# Side-chain swaps in an antibody against 3-dehydroquinate dehydratase

The target was a bacterial 3-dehydroquinate dehydratase, an enzyme of the shikimate pathway that leads to the aromatic amino acids. The site covered its C-terminal helix and tail, a neighboring strand with nearby loops, and part of a helix near the N-terminus.

Target sequence: MEEIHDALRGAAVPLGLDLAFFQSNHEGALIDRLHARDFDVAIVNAGGLTHTSIALRDALSAVQRPFIEVHLSDPARREPFRHVNYLADIALESIVGQGPRGYELALESIARRFGETHG

Starting antibody Fv: VH: EVQLVQSGAEVKKPGASVKVSCKASGYTFTKDHIHWVRQAPGQGLEWIGGIIPKFNYTKYRQKFQGRVTMTADTSTSTVYMELSSLRSEDTAVYYCARENPFTTEGYTEWFGGVWGQGTLVTVSS VL: DVQVTQSPSSLSASVGDRVTITCRSSQSLQFLLGSTHLSWYLHKPGKAPQLLIYEVSNRASGVPDRFSGSGSGTDFTLTISSLQPEDFATYYCMQDYVLPWTFGQGTKVEIK

In silico complex, binder last:
Amino acid sequence: MEEIHDALRGAAVPLGLDLAFFQSNHEGALIDRLHARDFDVAIVNAGGLTHTSIALRDALSAVQRPFIEVHLSDPARREPFRHVNYLADIALESIVGQGPRGYELALESIARRFGETHG
Amino acid sequence: EVQLVQSGAEVKKPGASVKVSCKASGYTFTKDHIHWVRQAPGQGLEWIGGIIPKFNYTKYRQKFQGRVTMTADTSTSTVYMELSSLRSEDTAVYYCARENPFTTEGYTEWFGGVWGQGTLVTVSS
Amino acid sequence: DVQVTQSPSSLSASVGDRVTITCRSSQSLQFLLGSTHLSWYLHKPGKAPQLLIYEVSNRASGVPDRFSGSGSGTDFTLTISSLQPEDFATYYCMQDYVLPWTFGQGTKVEIK
């Protein structure tokens, strides 16, 4: 995980993107972090909360910031209870089944739309 | 059929403002980005900026920052681009164009598949 | 800003000719080890631009097989294998690697 964070940071700097990372097992902590509203766009991997958390969905909708949903594996090829997704319809994009590469694809999408070079 | 239909040609004096509309038909606005590109006579294509209508989130090319405002009315599926303090070098055909969302299949034709017909804005004294 | 520069600025050709247009960027358009963000457009007077090629080599929907794209890093090529009457137009490359998106100056393809 730390290696992925370092790679993403390195790629983001030339693109004029300032990355902050946050990770928690606690639904309330994730919601509190979103309410800080100190970001322009987010990459969200909610794991199992994607399929269970109306509270996280409501928080993401309320902050009115675009976000890209990332799933490392494809939920449609897993247990039936993972086929319900509370985030995809409000996300800017959903990137599914790409493993850790999914974070790089999300950053790429953000760079094309929101990034800039300093000239 | 997905279409972007722009407002008609405009003639303006220097110092005035112009507001060009771009109405989507054949689909309802979702998360699509709409971008504006112009071409002045004898010149190439120039990106002006873009808007995400759902979030009213905008980014503008720096040379237009302070003179351009992009807005959206999702109830009518229409975006607007307003350019103020017009100069003769702003004479151009202005296009809106649609960006598709990224899909789970990876690559898609994500930008440039759908364009408005263009709006000629002439700035003359 | 990332600059893209086309060559040639114009060319004359006959129907049936093979046409090659080049585009060079001021920096790599490849994101990490992934996609390369270079597109090609066709533009005729009085019409909206038409997407031909996206992500270097992928033909857009409805674009004939005679159009192909290639290249990597900073050097890219659009090839029209057998020029048709409807292909006389101005061609633009565009980078969408990072904002602001920038177009090449254009290559006008004219009847010889």
């Amino acid at each position: 995980m730390e290696e992925i964070h370092d790679a993403l940071r390195g790629a983001a700097v030339p693109l004029g993107l300032d990355l902050a990372f946050f990770q928690s097992n606690h639904e309330g902590a994730l919601i509190d972090r979103l309410h800080a509203r100190d970001f322009d766009v987010a990459i969200v991997n909610a794991g199992g909360l994607t399929h269970t958390s109306i509270a996280l969905r409501d928080a993401l909708s309320a902050v009115q910031r675009p976000f890209i949903e990332v799933h490392l594996s494809d939920p449609a090829r897993r247990e039936p209870f993972r086929h319900v997704n509370y985030l995809a319809d409000i996300a800017l994009e959903s990137i599914v089944g790409q493993g850790p590469r999914g974070y790089e694809l999300a950053l790429e999408s953000i760079a094309r739309r929101f990034g800039e070079t300093h000239g | 059929e997905v279409q972007l239909v722009q407002s008609g040609a405009e003639v303006k004096k220097p110092g005035a403002s112009v507001k060009v509309s771009c109405k989507a038909s054949g689909y309802t606005f979702t998360k699509d980005h709409i971008h504006w590109v112009r071409q002045a006579p004898g010149q190439g294509l120039e990106w002006i900026g873009g808007i995400i209508p759902k979030f009213n989130y905008t980014k503008y090319r720096q040379k237009f920052q302070g003179r351009v405002t992009m807005t959206a009315d999702t109830s009518t599926s229409t975006v607007y681009m307003e350019l103020s303090s017009l100069r003769s070098e702003d004479t151009a055909v202005y296009y809106c164009a649609r960006e598709n969302p990224f899909t789970t299949e990876g690559y898609t034709e994500w930008f440039g598949g759908v364009w408005g017909q263009g709006t000629l804005v002439t700035v003359s004294s | 800003d990332v600059q893209v520069t086309q060559s040639p600025s114009s060319l004359s050709a006959s129907v049936g000719d093979r046409v090659t247009i080049t585009c060079r960027s001021s920096q790599s358009l490849q994101f990490l080890l992934g996609s390369t963000h270079l597109s090609w457009y066709l533009h005729k007077p009085g019409k909206a631009p038409q997407l031909l090629i996206y992500e270097v080599s992928n033909r857009a929907s409805g674009v004939p097989d005679r159009f192909s794209g290639s290249g990597s890093g900073t050097d890219f090529t659009l090839t029209i294998s057998s020029l048709q009457p409807e292909d006389f137009a101005t061609y633009y490359c565009m980078q969408d690697y990072v904002l602001p998106w920038t177009f090449g100056q254009g290559t006008k393809v004219e009847i010889k």

All structures and binding outcomes here were computed, not measured. Each mutant was compared with the parent sequence, meaning the best design up to that point. Antibody residues are marked VH or VL, and unmarked residues belong to the target. Numbering runs sequentially along each chain.

## VL F31R

VL Phe31, in CDR-L1, rested against the target's Leu15, Leu107 and Glu108 before it was swapped for arginine. The mutant was a poorer predicted binder, and the phenylalanine stayed.

No reliable bound structure emerged, so the arginine's contacts were unknown. A flexible, charged side chain was probably a poor substitute for a flat ring beside two leucines, even with a glutamate nearby.

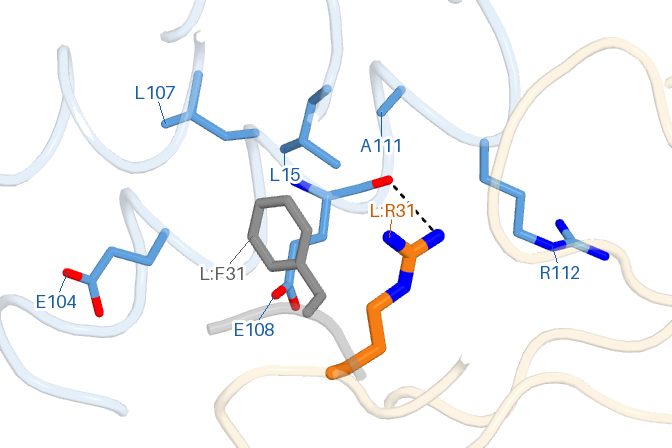
VL F31R, with the old side chain in gray, the new one in orange, and target residues including Leu15, Leu107 and Glu108 in blue. The close-ups each come from a single predicted structure, whose polar contacts are dashed; the text goes by what most predictions agree on, which may be fewer bonds.

## VH H33F

In CDR-H1, phenylalanine replaced VH His33, which lay against Leu92 and Arg113. The swap was computed to be favorable and became part of the parent sequence.

The new ring touched Arg113 but not Leu92, so added contacts did not explain the gain. Phenylalanine may have offered the arginine a better surface to lie on, while costing less to bury than polar histidine.

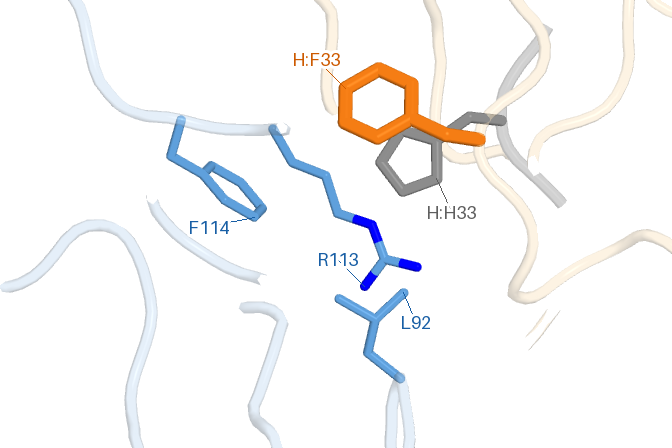
VH H33F beside the target's Leu92, Arg113 and Phe114.

## VL L33T

VL Leu33 in CDR-L1 had no consistent contact with the target. Swapping it for threonine gave a better predicted binder, and this change was also carried forward.

The threonine settled against Arg101, Glu104 and Leu105, hydrogen-bonded to Glu108, and used its backbone to bond with Arg101. Nearby, VL Phe31 traded Leu107 for Ala111 and Arg112, while VL Val98 lost touch with Leu15. A short side chain with a hydroxyl likely suited this charged stretch of helix better than a purely hydrophobic one.

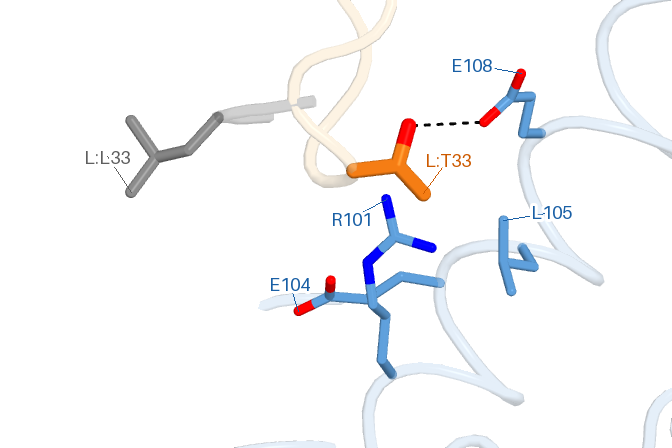
VL L33T near the target's Arg101, Glu104, Leu105 and Glu108, with the old binder overlaid on the new pose.

## VL S35T

VL Ser35, further along CDR-L1, formed a hydrogen bond to Glu108. A swap to threonine, which adds a methyl group, was computed to be about neutral, so the parent sequence kept serine.

Threonine only grazed Glu108, but VL Thr33 now packed against that glutamate and VL Val98 regained Leu15. These gains may have offset the lost bond.

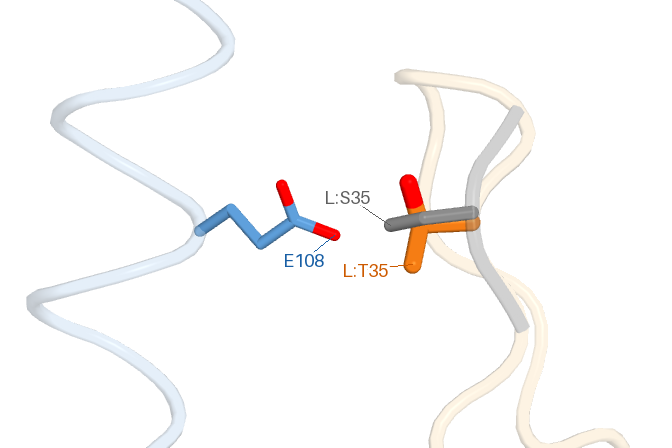
VL S35T next to the target's Glu108.

## VH Y57F

The ring of VH Tyr57 in CDR-H2 leaned on Phe114, and a swap to phenylalanine removed its hydroxyl. The mutant was neither a better nor a poorer predicted binder and was not adopted.

The ring still met Phe114, although VH Lys31 lost its packing against Ala91. The hydroxyl appeared to contribute little.

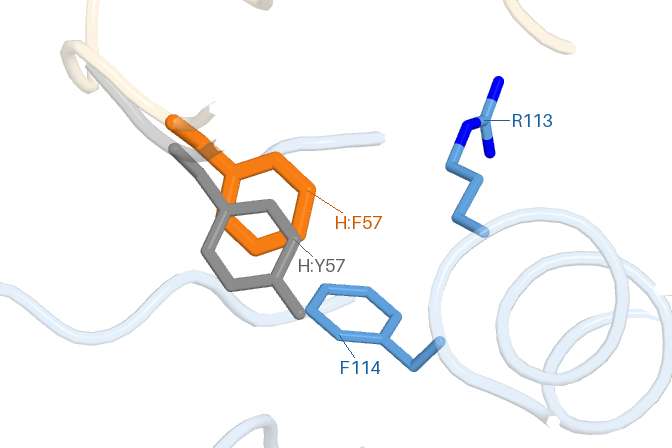
VH Y57F with the target's Arg113 and Phe114.

## VL L32G

VL Leu32 in CDR-L1 touched Ala11 and Glu104, spanning two target helices. Removing its side chain with a swap to glycine was computed to be unfavorable, and leucine was retained.

Glycine made no lasting contact. VL Phe31 shifted from Ala111 and Arg112 toward Ala11 and Leu107, and VH Glu99 lost a salt bridge to Arg112, though VH Ile52 picked up Phe114. The likely cost was lost hydrophobic packing, perhaps compounded by a floppier loop.

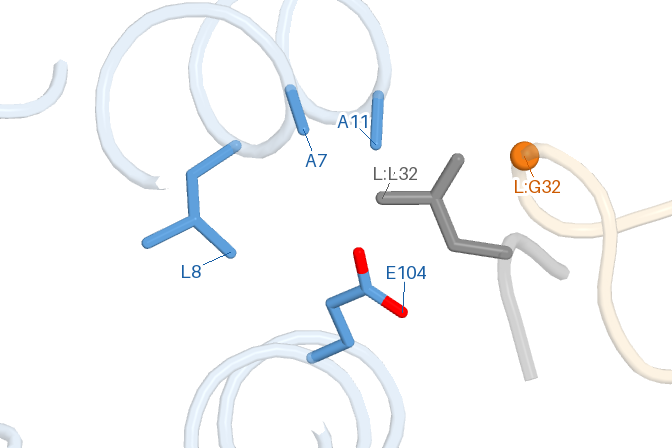
VL L32G among the target's Ala7, Leu8, Ala11 and Glu104.

## VH F102W

In CDR-H3, VH Phe102 contacted Glu93, Ile95 and Leu105, and its backbone hydrogen-bonded to Glu93. With the larger tryptophan in its place, predicted binding was about the same, and the parent sequence stood.

Tryptophan kept the backbone bond and the contacts with Ile95 and Leu105, but packed against Gln98 instead of Glu93. Elsewhere, VH Ile52 gained Phe114 and VL His37 stopped packing against Glu108. The bigger ring seemed to fit without offering a net benefit.

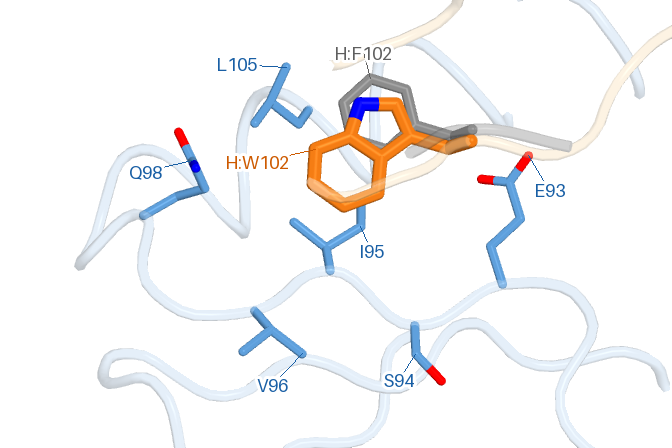
VH F102W alongside target residues including Glu93, Ile95, Gln98 and Leu105.

## VH T104S

VH Thr104, also in CDR-H3, only brushed Ser94, Val96 and Gln98. Trimming it to serine produced a comparable predicted binder, which was set aside.

Serine retained just a light touch on Gln98. The methyl group had probably been doing little at such a loose contact.

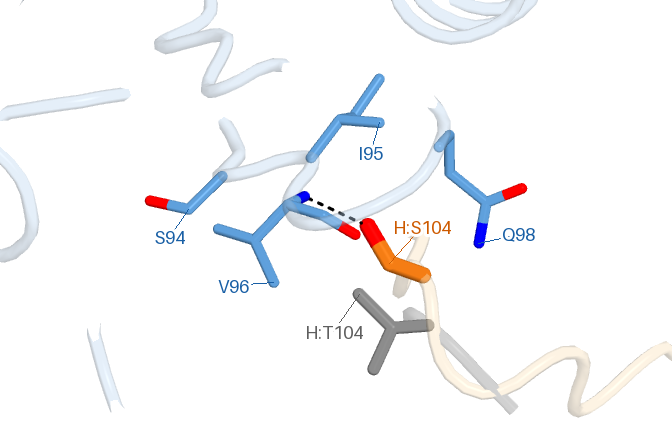
VH T104S near the target's Ser94, Ile95, Val96 and Gln98.

## VL F31I

In the current parent sequence, VL Phe31 lay against Leu15, Glu108, Ala111 and Arg112. This swap put in isoleucine, which is hydrophobic but branched. The mutant was a far poorer predicted binder and was dropped.

As with arginine, the complex could not be modelled with confidence. Taken together, the two swaps suggested that hydrophobicity alone was not enough, and that the position depended on the reach and flat shape of the aromatic ring.

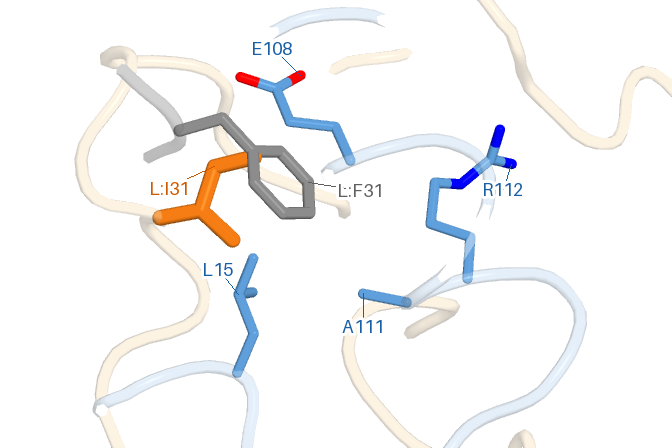
VL F31I with the target's Leu15, Glu108, Ala111 and Arg112.

## VL H37L

VL His37 in CDR-L1 both touched and hydrogen-bonded to Glu108 and Arg112, one helical turn apart. Its replacement by leucine was computed to be unfavorable, so histidine remained.

Leucine still reached Arg112 but bonded to neither residue. Arg112 also lost its salt bridge with VH Glu99 and its hydrogen bond with the backbone of VL Asp96. New contacts of VH Ile52 with Phe114 and VL Val98 with Leu15 evidently did not compensate. The histidine probably helped organize a polar network around the arginine.

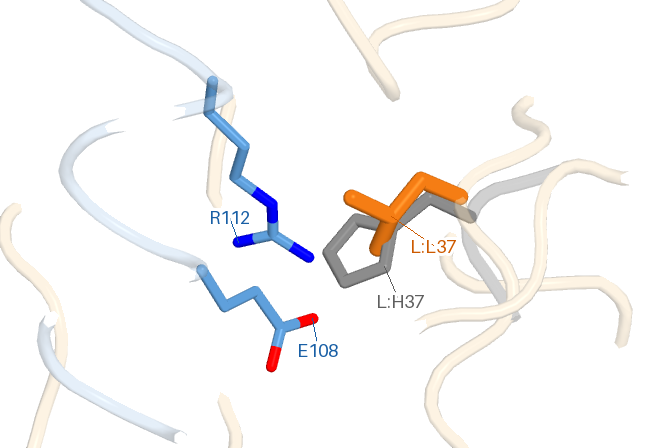
VL H37L beside the target's Glu108 and Arg112.

## VH W110N and VL Y97L

This mutant carried two swaps. VH Trp110 in CDR-H3, which lay on Arg112, became asparagine, and VL Tyr97 in CDR-L3, which touched Leu15, became leucine. The result was a far better predicted binder, and both swaps entered the parent sequence.

VH Asn110 scarcely reached Arg112, while VL Leu97 maintained the Leu15 contact. VH Phe102 left Ile95 and gained Glu108, Ser109 and Arg112, and VL Phe31 gave up Ala111 and Arg112. Removing the bulky tryptophan may have let VH Phe102 settle onto the helix, and leucine may have been a good match for Leu15. Neither swap was tested alone, so the credit belonged to the pair.

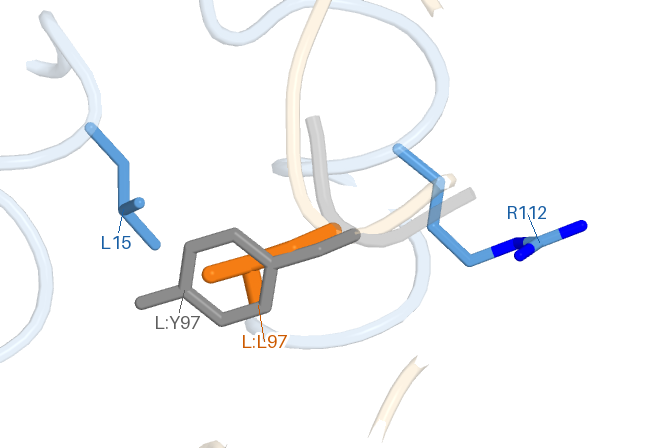
VL Y97L with the target's Leu15 and Arg112.

## VL L97N

The newly installed VL Leu97, resting on Leu15, was swapped for asparagine, which is similar in size but polar. This was computed to be strongly unfavorable, and leucine was kept.

Asparagine left Leu15 and only skimmed Arg112. VH Phe102 lost Glu108 and Arg112, and VH Lys59 exchanged its salt bridge with Glu116 for a hydrogen bond to the Gly115 backbone. Contacts also appeared at the tail, between VL Asp1 and His118 and between VH Gln62 and Gly119. Both tyrosine and leucine had offered Leu15 a nonpolar surface, which likely helped hold the wider interface in place.

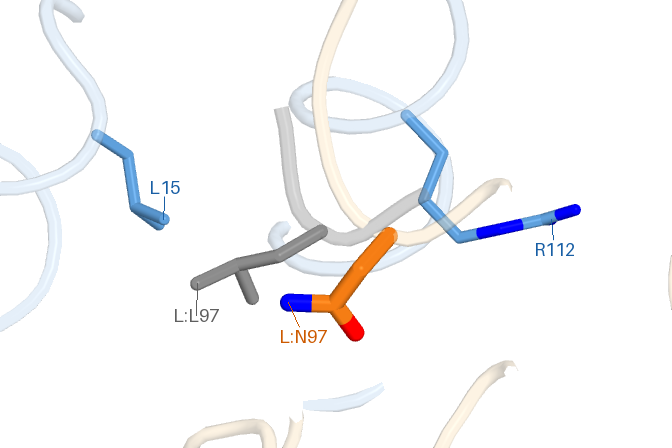
VL L97N near the target's Leu15 and Arg112.

## VL D96L

VL Asp96 in CDR-L3 engaged Arg112 through packing, a salt bridge and a backbone hydrogen bond. Swapping it for leucine made a much poorer predicted binder, leaving the parent sequence unchanged.

Only the packing survived, and VL His37 no longer lay against Arg112. VL Ser35 gained a hydrogen bond to Glu108 and VH Glu99 gained packing against Arg113. The likeliest problem was that the enclosed, positively charged Arg112 had lost a negative partner.

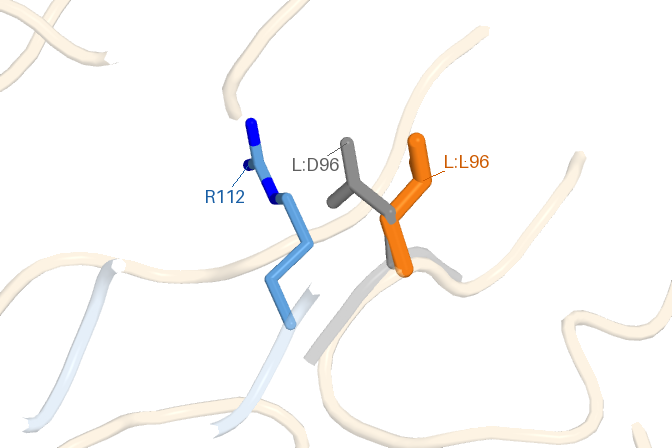
VL D96L next to the target's Arg112.

## VH F111L

VH Phe111 in CDR-H3 made only glancing contact with Arg112. A swap to leucine was computed to make little difference and was not carried forward.

Leucine had no persistent target contact, and VH Phe102 lost Ser109. The position seemed too peripheral for this change to matter much.

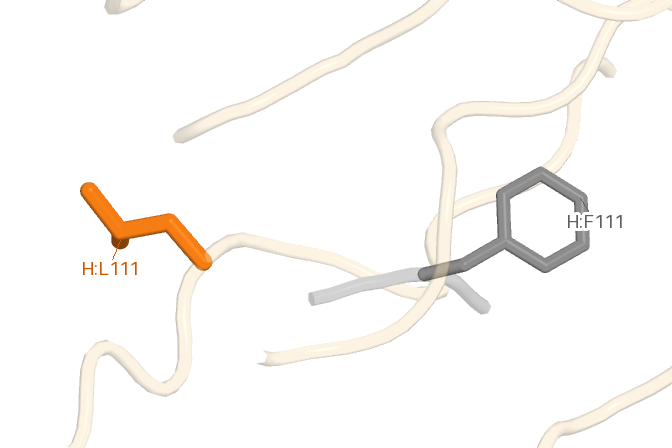
VH F111L, with the old binder overlaid on the new pose and no target residue close enough to draw.

## The resulting design

The best design combined VH H33F, VH W110N, VL L33T and VL Y97L. It was a far better predicted binder than the starting antibody, and its interface was modelled with confidence.

Final sequence: VH: EVQLVQSGAEVKKPGASVKVSCKASGYTFTKDFIHWVRQAPGQGLEWIGGIIPKFNYTKYRQKFQGRVTMTADTSTSTVYMELSSLRSEDTAVYYCARENPFTTEGYTENFGGVWGQGTLVTVSS VL: DVQVTQSPSSLSASVGDRVTITCRSSQSLQFLTGSTHLSWYLHKPGKAPQLLIYEVSNRASGVPDRFSGSGSGTDFTLTISSLQPEDFATYYCMQDLVLPWTFGQGTKVEIK

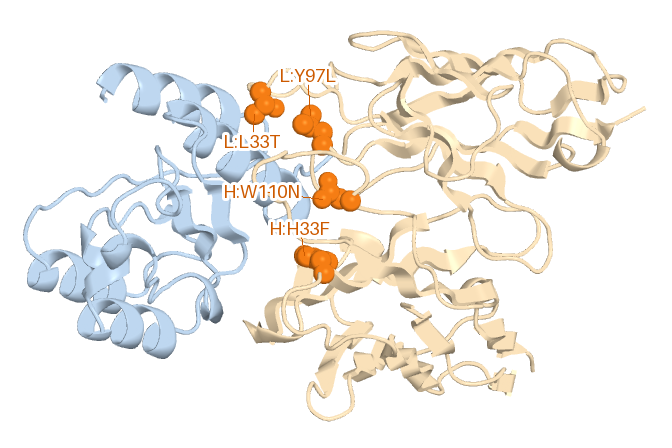
The whole final complex, with the target in pale blue, the antibody in pale orange, and side chains that differ from the start as orange spheres.

## What this target wants from a binder

The predictions favored polar partners for the charged face of the C-terminal helix. Arg112 formed salt bridges with VL Asp96 and VH Glu99, while Glu108 took hydrogen bonds from VL His37 and the small VL Thr33. Aromatic rings complemented these, with VH Phe33 on Arg113 and VH Phe102 on the helix. The latter contact appeared when the smaller VH Asn110 arrived together with VL Leu97.

Around Ala11 and Leu15, the predictions favored nonpolar side chains of suitable shape: phenylalanine at VL 31 and leucines at VL 32 and VL 97. Conservative swaps at VL 35 and at VH 57, 102, 104 and 111 were tolerated without a predicted gain.

The changes to avoid, by these predictions, were replacing the VL Phe31 ring with a charged or branched side chain, stripping nonpolar surface from VL 32 or VL 97, and putting leucine where VL His37 and VL Asp96 met the target's charges.